# Designing a minibinder for a Rhynchospora lipid transfer protein domain

An arginine projects from a helix of the target, surrounded by acidic side chains from the starting binder and flanked by hydrophobic surface. The target is a bifunctional inhibitor/plant lipid transfer protein/seed storage helical domain-containing protein from Rhynchospora, and the binder has 73 residues in two helices.

Target sequence: MSDESPERIRHKIPPGLKIPGAFKRLLVFCGPYIQAGGGEMEPNEFCCHGIKENMSPVICEFVPPFVEQIISMKKLVYVADKCGLPLAPGTKCGSYTVPPPLPSLGA

Starting binder: SEEEKEELIEEIRKIWADFKKKQDEEVEELKKNGEYTPATAYKEADELADDAEKKLMKVLEELKEVLEEMKKQ

The two are predicted to dock like this:
């Protein structure tokens, strides 16, 4: 009945992670291949399908820093490359920046 | 605590391992039935992914809170 303190009700923000929906799906499909620690694994067709549909430089900008506790951004960049969608040099994906290309010997 | 962090990380790895196992089983079943196509396989994987995504996000929320507490200490 009473509304005695309306001026800053925004304090009751619901709990939740602010992760883009496309990145949530990538975490599920590619998690086994990009997880921090453990051995290196080649991505399966579902991870690669998810990469082709969802991976973009913009998604990398919205990765919450704490997620890097469970995934390796270097592995994510590697997996994207193996799936046929290499990220451009200089692209920042979380705390990782894609290194400059090595000089081509055949050039 | 460090112990809470490690428990949550292990739970995440278990979610991923379980998802991959179920996904591999679904693919094998589709191939045995002669029903395998990229479309049928992805549809099945997408349904499995819904459940795994919910579990993963819940554990990630808990991990975020634990990590923030550890940074304050």
């Amino acid at each position: 009945m009473s509304d005695e303190s309306p001026e800053r009700i925004r304090h009751k923000i619901p709990p939740g992670l602010k992760i883009p929906g496309a990145f949530k799906r990538l975490l599920v499909f590619c998690g086994p291949y990009i997880q921090a620690g453990g051995g290196e694994m080649e991505p399966n067709e579902f991870c690669c399908h998810g990469i082709k549909e969802n991976m973009s430089p913009v998604i990398c900008e919205f990765v919450p820093p704490f997620v890097e506790q469970i995934i390796s951004m270097k592995k994510l960049v590697y997996v994207a490359d193996k799936c046929g969608l290499p990220l451009a040099p200089g692209t920042k994906c979380g705390s990782y920046t894609v290194p400059p290309p090595l000089p081509s010997l055949g050039a | 605590s460090e112990e809470e962090k490690e428990e949550l990380i292990e739970e995440i790895r278990k979610i991923w391992a379980d998802f991959k196992k179920k996904q591999d089983e679904e693919v094998e079943e589709l191939k045995k039935n002669g029903e395998y196509t990229p479309a049928t396989a992805y549809k099945e994987a997408d349904e499995l992914a819904d459940d795994a995504e919910k579990k993963l996000m819940k554990v990630l929320e808990e991990l975020k809170e634990v990590l923030e507490e550890m940074k304050k200490q």

All structures and binding effects here are computed, and none has been tested experimentally. Each candidate mutates the parent sequence, meaning the best binder so far.

1. Problem: Consider R13L, A45T and L67R. Binder Arg13 hydrogen-bonds to the target's Ala36 backbone, Ala45 touches its Phe46, and Leu67 its Phe66 and Gln69. Does predicted binding rise, fall or hold? Solution: It holds. The hydrogen bond and Gln69 contact go, but Leu13 reaches target Gln35 and Thr45 adds target Phe29, perhaps compensating.

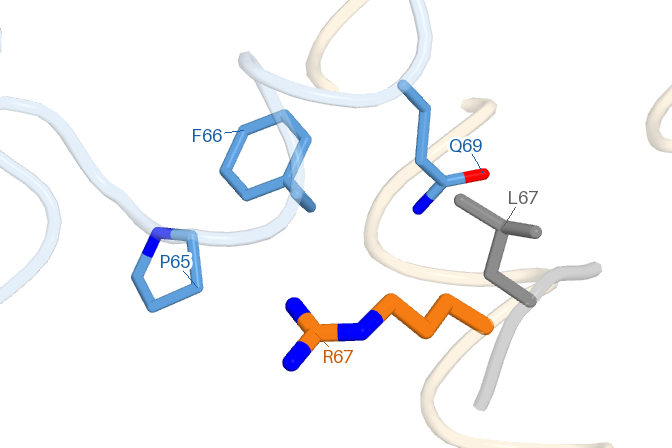
L67R near target Phe66 and Gln69, with the old side chain gray, the new one orange and target residues blue. Throughout, dashed lines are the polar contacts of just the one model drawn; the discussion ignores those that don't recur across predictions.

2. Problem: Binder Ile9 grazes target Gln69 and Ile70, Phe19 covers target Val28 and Phe29, and Ala49 meets target Arg25 and Phe29. What do I9F, F19V and A49L do to predicted affinity? Solution: They lower it. Phe9 packs more closely, but Val19 misses Phe29 and Leu49 exchanges Arg25 for Val28, losses that may outweigh the gain.

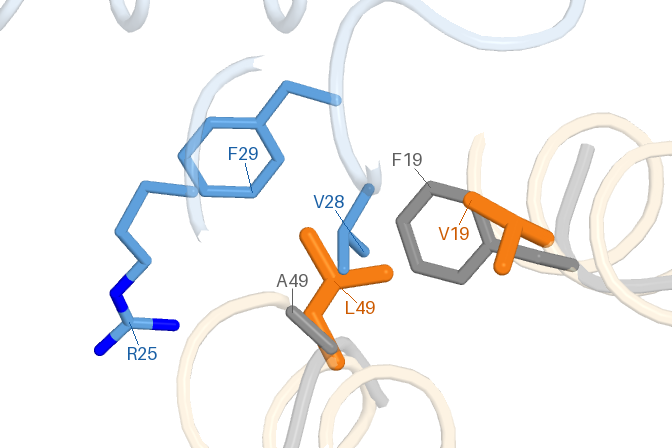
A49L and F19V beside target Arg25, Val28 and Phe29.

3. Problem: Would L60K, E61W and K64Q make a better binder? Leu60 touches target Leu17 and Ile70, Glu61 target Gly16, and Lys64 target Leu17 and Phe66. Solution: No, a worse one is predicted. Lys60 and Gln64 touch only Phe66, and Trp61 finds no stable partner. Lysine's charge probably suits this greasy patch poorly.

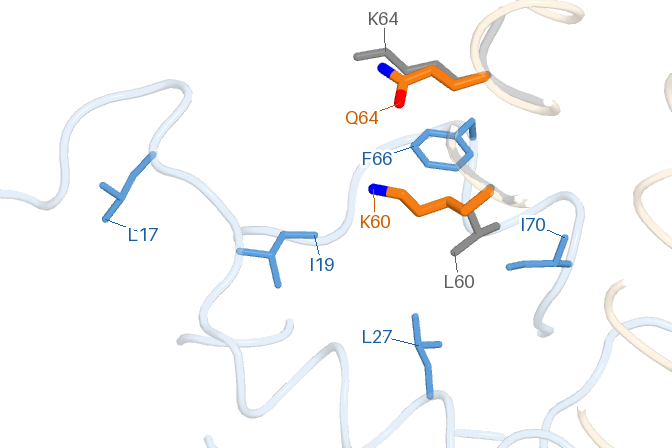
L60K and K64Q near target Leu17, Phe66 and Ile70.

4. Problem: Binder Phe19 covers target Val28 and Phe29, loop residue Tyr36 brushes target Glu45, and Tyr42 meets target His49. Are F19H, Y36F and Y42N affinity-enhancing, reducing or neutral? Solution: Reducing, as modelled. Phe36 meets Glu45 and Asn42 hydrogen-bonds to His49, but His19 loses Phe29 and binder Ala49 leaves target Arg25. Polar histidine may cover this surface less well.

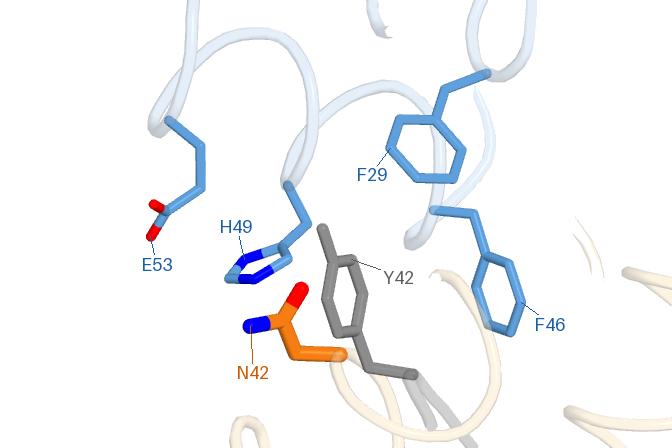
Y42N beside target Phe46 and His49.

5. Problem: Do R13H, E61K and K64Y improve binding? Arg13 bonds to the target's Ala36 backbone, Glu61 touches its Gly16, and Lys64 its Leu17 and Phe66. Solution: No, predicted binding is neither better nor worse. His13 drops the bond, Lys61 reaches Leu17 and Tyr64 keeps Phe66, suggesting that bond is dispensable.

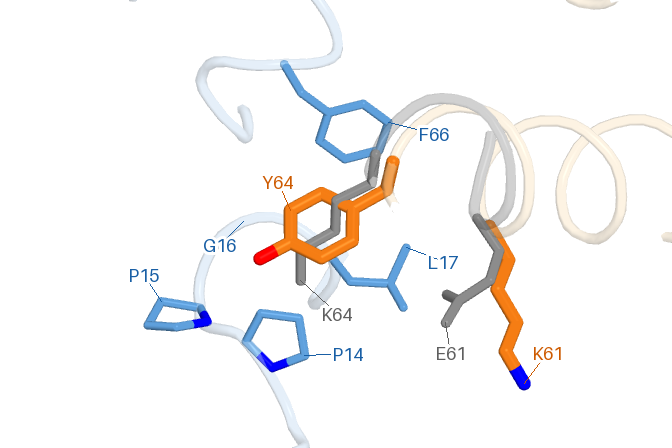
K64Y and E61K near target Gly16, Leu17 and Phe66.

6. Problem: Consider E53K, M57F and L60H on the second helix. Glu53 pairs with target Arg25, Met57 touches target Lys24, and Leu60 target Leu17 and Ile70. Is binding raised, lowered or preserved? Solution: Lowered, by prediction. Phe57 adds target Leu27 and His60 trades Leu17 for target Phe66, but binder positions 50 and 53 lose their Arg25 salt bridges. Charge repulsion is a plausible cause.

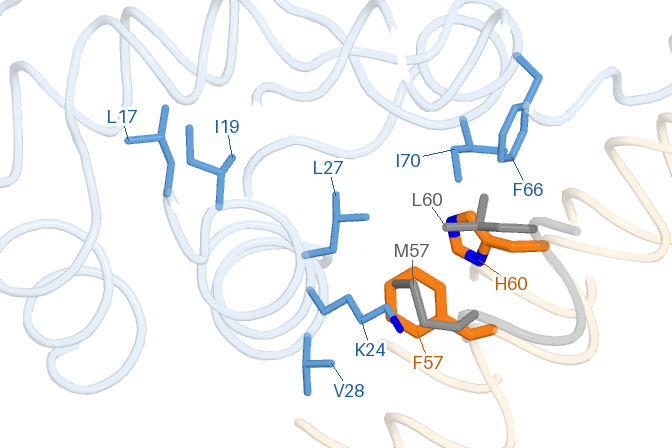
L60H and M57F among target Lys24, Leu27, Phe66 and Ile70.

7. Problem: What do W16Y, Y42I and L60A do to affinity? Trp16 bonds to the target's Leu27 backbone and spans its Gly31, Pro32, Gln35, Ile70 and Ile71. Tyr42 meets target His49, and Leu60 target Leu17 and Ile70. Solution: Computed affinity falls. Ile42 keeps His49, but Tyr16 loses the bond and the isoleucines, and Ala60 hardly reaches the target. The smaller side chains probably leave gaps.

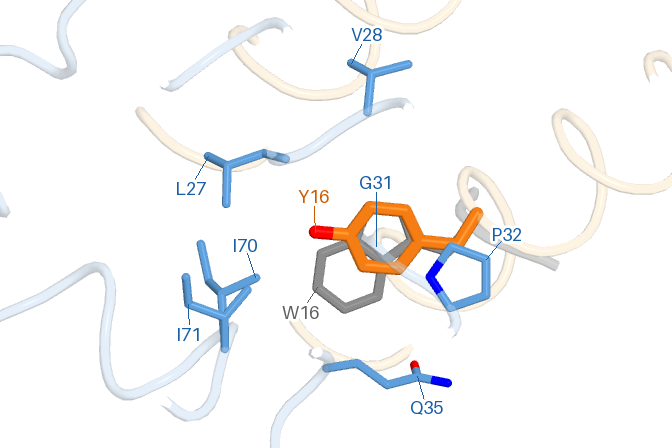
W16Y among target Leu27, Pro32, Gln35 and Ile70.

8. Problem: Binder Gln23 hydrogen-bonds to target Asn44, while Asp46 and Glu53 form salt bridges with target Arg25. Would Q23D, D46G and E53M give a better binder? Solution: No, the prediction is worse. Asp23 still touches target Phe46, and Met53 target Lys24 and Val28, but those polar links vanish. Stripping acids from around Arg25 likely contributes.

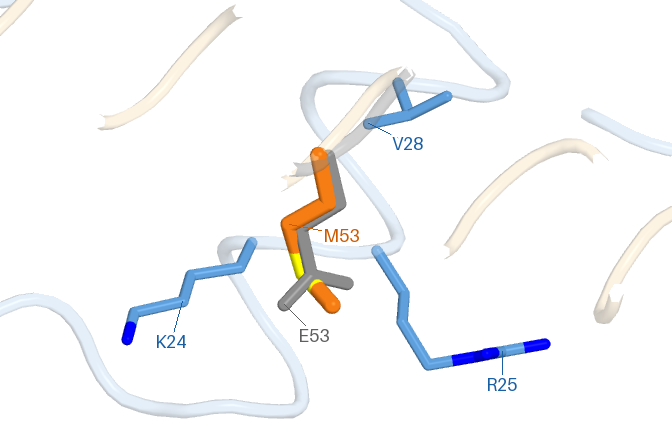
E53M beside target Lys24, Arg25 and Val28.

9. Problem: Do I9Y, A52G and K64F count as enhancing, reducing or neutral? Ile9 skims target Gln69 and Ile70, Ala52 skims target Val28, and Lys64 lies against target Leu17 and Phe66. Solution: Neutral for predicted affinity. Tyr9 hydrogen-bonds to Gln69 and Phe64 meets target Ile13 and Phe66, possibly offset by contacts lost at binder Arg13 and Lys20.

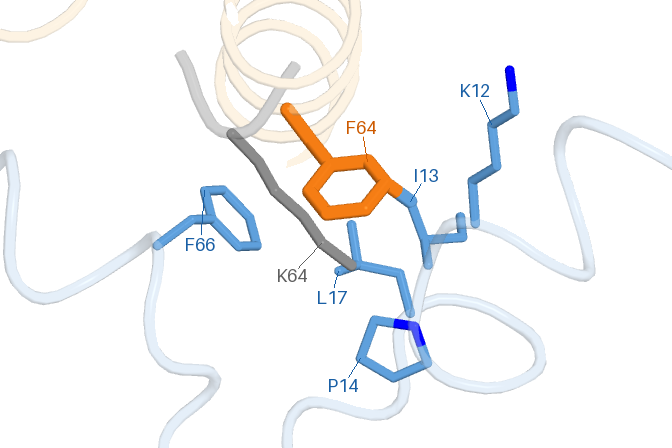
K64F near target Ile13, Leu17 and Phe66.

10. Problem: Is the K20E, P38K, Y42F candidate an improvement? Lys20 lies across target Pro32, Tyr33 and Met41, Pro38 has no lasting contact, and Tyr42 touches target His49. Solution: Yes, predicted binding improves, and this becomes the parent sequence. Glu20 hydrogen-bonds to Tyr33, Lys38 grazes target Glu45, and Phe42 spreads over target Glu45, Phe46 and His49. The new bond and broader ring packing may both help, though their effects cannot be separated.

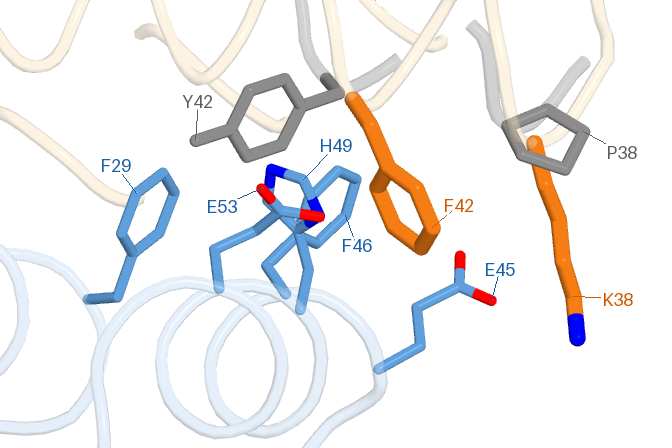
Y42F and P38K near target Glu45, Phe46 and His49.

11. Problem: Consider F19M, A45M and M57D. In the new parent, Phe19 touches target Val28 and Phe29, Ala45 target Phe29 and Phe46, and Met57 target Ile19 and Lys24. Does binding rise, fall or hold? Solution: It is predicted to fall. Met45 keeps its partners and Asp57 forms a salt bridge with Lys24, but Met19 loses Phe29. Lost hydrophobic packing may dominate.

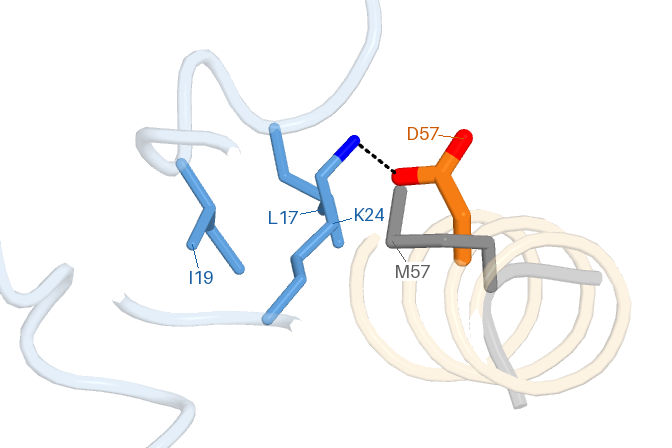
M57D beside target Ile19 and Lys24.

12. Problem: What do R13Q, Q23V and D46E do to affinity? Arg13 now bonds to target Gln35, and Gln23 touches target Phe46. Asp46 bonds to target His49 and, through its own backbone, target Arg25. Solution: They raise predicted affinity and are carried into the parent sequence. Gln13 and Val23 keep the same partners, while Glu46 adds an Arg25 salt bridge and packing against target Phe29. Glutamate's longer reach may help, as may valine's nonpolar surface.

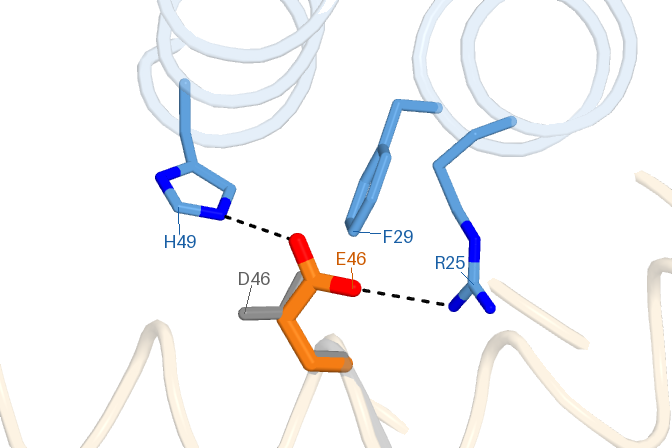
D46E among target Arg25, Phe29 and His49.

13. Problem: Would E26K, F42H and A52T give a better binder? Glu26 has no regular partner, Phe42 covers target Glu45, Phe46 and His49, and Ala52 meets target Val28. Solution: No, an equivalent one is expected. His42 keeps the packing and hydrogen-bonds to Glu45 and His49, while the other positions change little. The cost of shedding water may cancel those bonds.

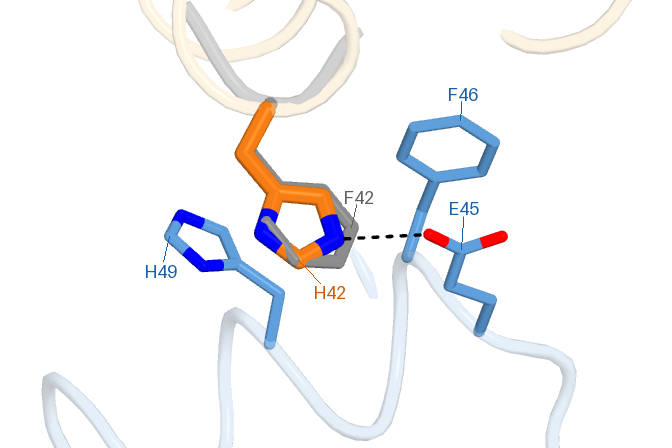
F42H against target Glu45, Phe46 and His49.

14. Problem: Binder Ala41 touches target Phe46, Ala49 target Arg25 and Phe29, and Leu67 target Phe66 and Gln69. Are A41R, A49S and L67A enhancing, reducing or neutral? Solution: Reducing, for computed affinity. Arg41 pairs with target Glu45 and Ser49 bonds to Arg25, but Ala67 disengages and binder Val27 leaves Phe46. The polar gains apparently fail to repay lost packing.

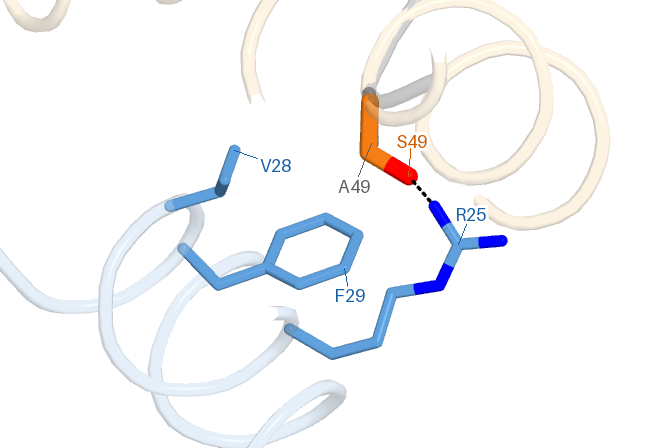
A49S beside target Arg25 and Phe29.

15. Problem: Do W16S, F19M and A45I improve binding? Trp16 bonds to the target's Leu27 backbone and touches its Gly31, Pro32, Gln35 and Ile71, while binder Phe19 and Ala45 share target Phe29. Solution: No, a large regression is predicted. Ser16 keeps only the bond and Gly31, Met19 loses Phe29, and Ile45 retains its partners. Removing both aromatic rings probably hollows out the interface.

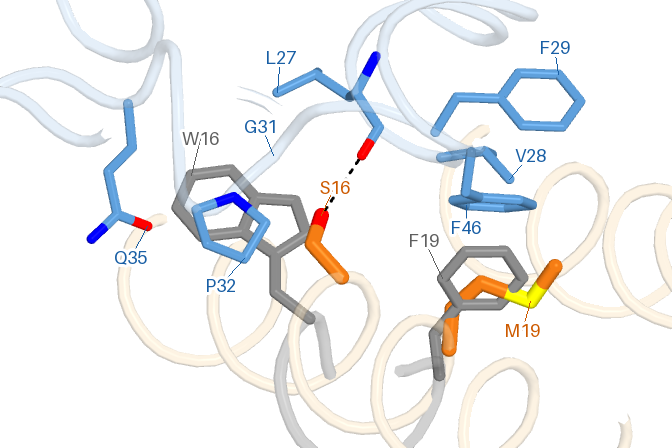
W16S and F19M near target Leu27, Phe29, Pro32 and Gln35.

16. Problem: Consider K5L, I12P and L60V. Lys5 bonds to target Gln69, Ile12 touches target Ile70, and Leu60 target Phe66 and Ile70. Is binding raised, lowered or preserved? Solution: Preserved, in the model. Leu5 lets go, Pro12 keeps Ile70 and Val60 keeps Phe66. Proline usually strains a helix, and the contacts do not explain this tolerance.

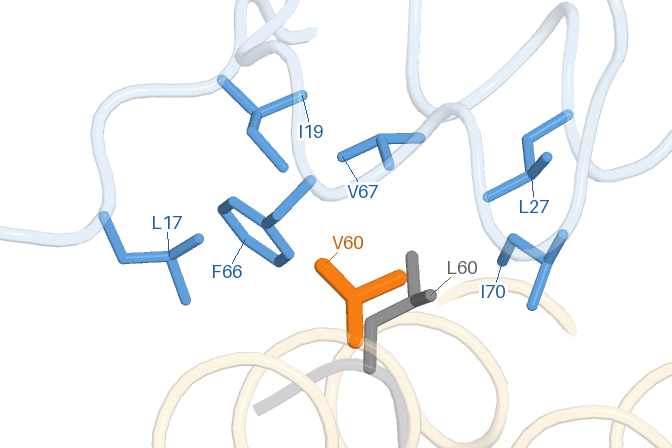
L60V near target Phe66 and Ile70.

17. Problem: Binder Glu20 bonds to target Tyr33, Val23 touches target Phe46, and Phe42 covers target Glu45, Phe46 and His49. What do E20M, V23G and F42W do to affinity? Solution: Predicted affinity drops. Met20 trades the bond for contact with target Pro32, Gly23 scarcely reaches Phe46, and Trp42 loses Glu45. Thinner packing around Phe46 may contribute, along with glycine's flexibility.

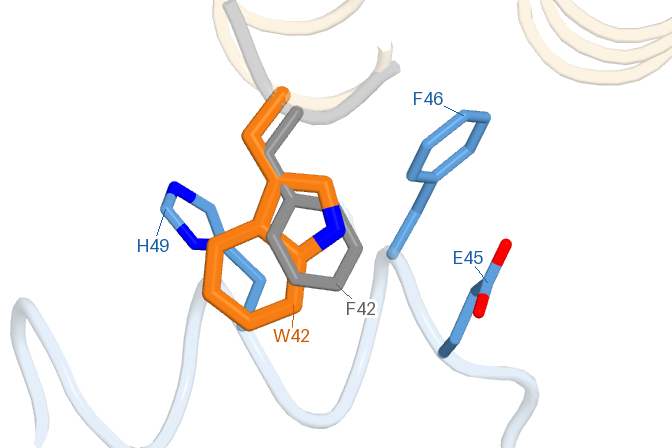
F42W beside target Glu45, Phe46 and His49.

18. Problem: Is the L56K, L60M, K64N candidate an improvement? Leu56 rests on target Leu27, Leu60 on target Phe66 and Ile70, and Lys64 on target Leu17 and Phe66. Solution: No, predicted binding is far worse. Those contacts survive, Lys56 adds target Val28 and Met60 adds Leu27, so contacts alone offer no explanation. Burying the charge of Lys56 is one possibility.

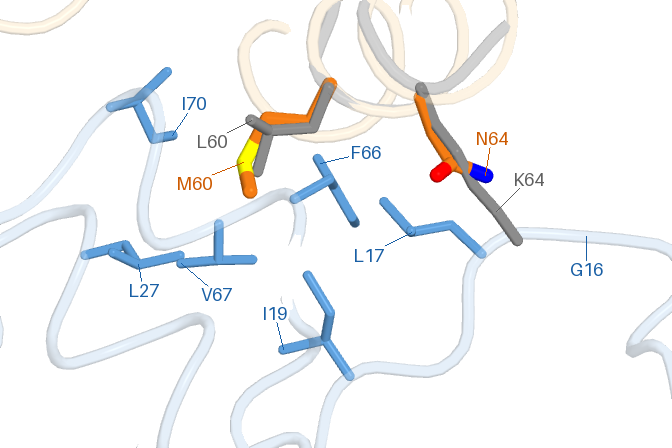
L60M and K64N among target Leu17, Leu27, Phe66 and Ile70.

The best design by prediction is candidate 12, which carries R13Q, K20E, Q23V, P38K, Y42F and D46E and has a confidently modelled interface.

Final binder: SEEEKEELIEEIQKIWADFEKKVDEEVEELKKNGEYTKATAFKEAEELADDAEKKLMKVLEELKEVLEEMKKQ

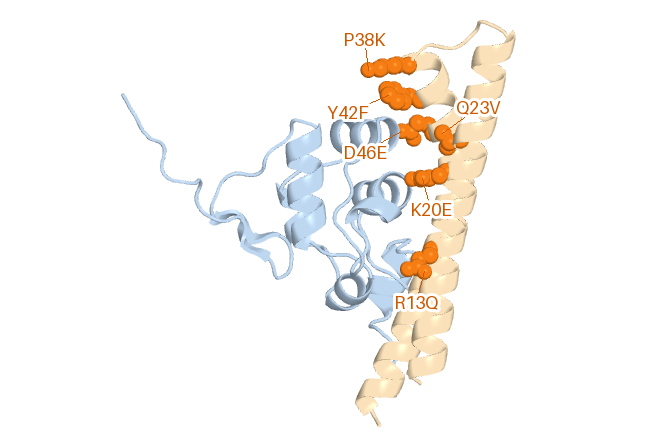
The final complex, with the target pale blue, the binder pale orange and side chains that differ from the start as orange spheres.

What does this target want? Mutations come in groups here, so each preference is an inference. On the binder's first helix, the predictions favor large aromatics: Trp16 against target Gly31 and Pro32, and Phe19 across target Val28 and Phe29. Every candidate replacing either fares worse. On the second helix, they favor acids at 46, 50 and 53 around target Arg25, with a small Ala49 alongside.

Near target Phe46, the predictions favor binder Val23 and a compact ring, phenylalanine or histidine, at 42, with Glu20 reaching target Tyr33. They also favor keeping binder Leu56 and a branched hydrophobe at 60, while position 64 tolerates aromatics. They discourage shrinking the central rings, removing the acids around Arg25, and placing new charges against the target's hydrophobic surface, even when the model shows extra contacts.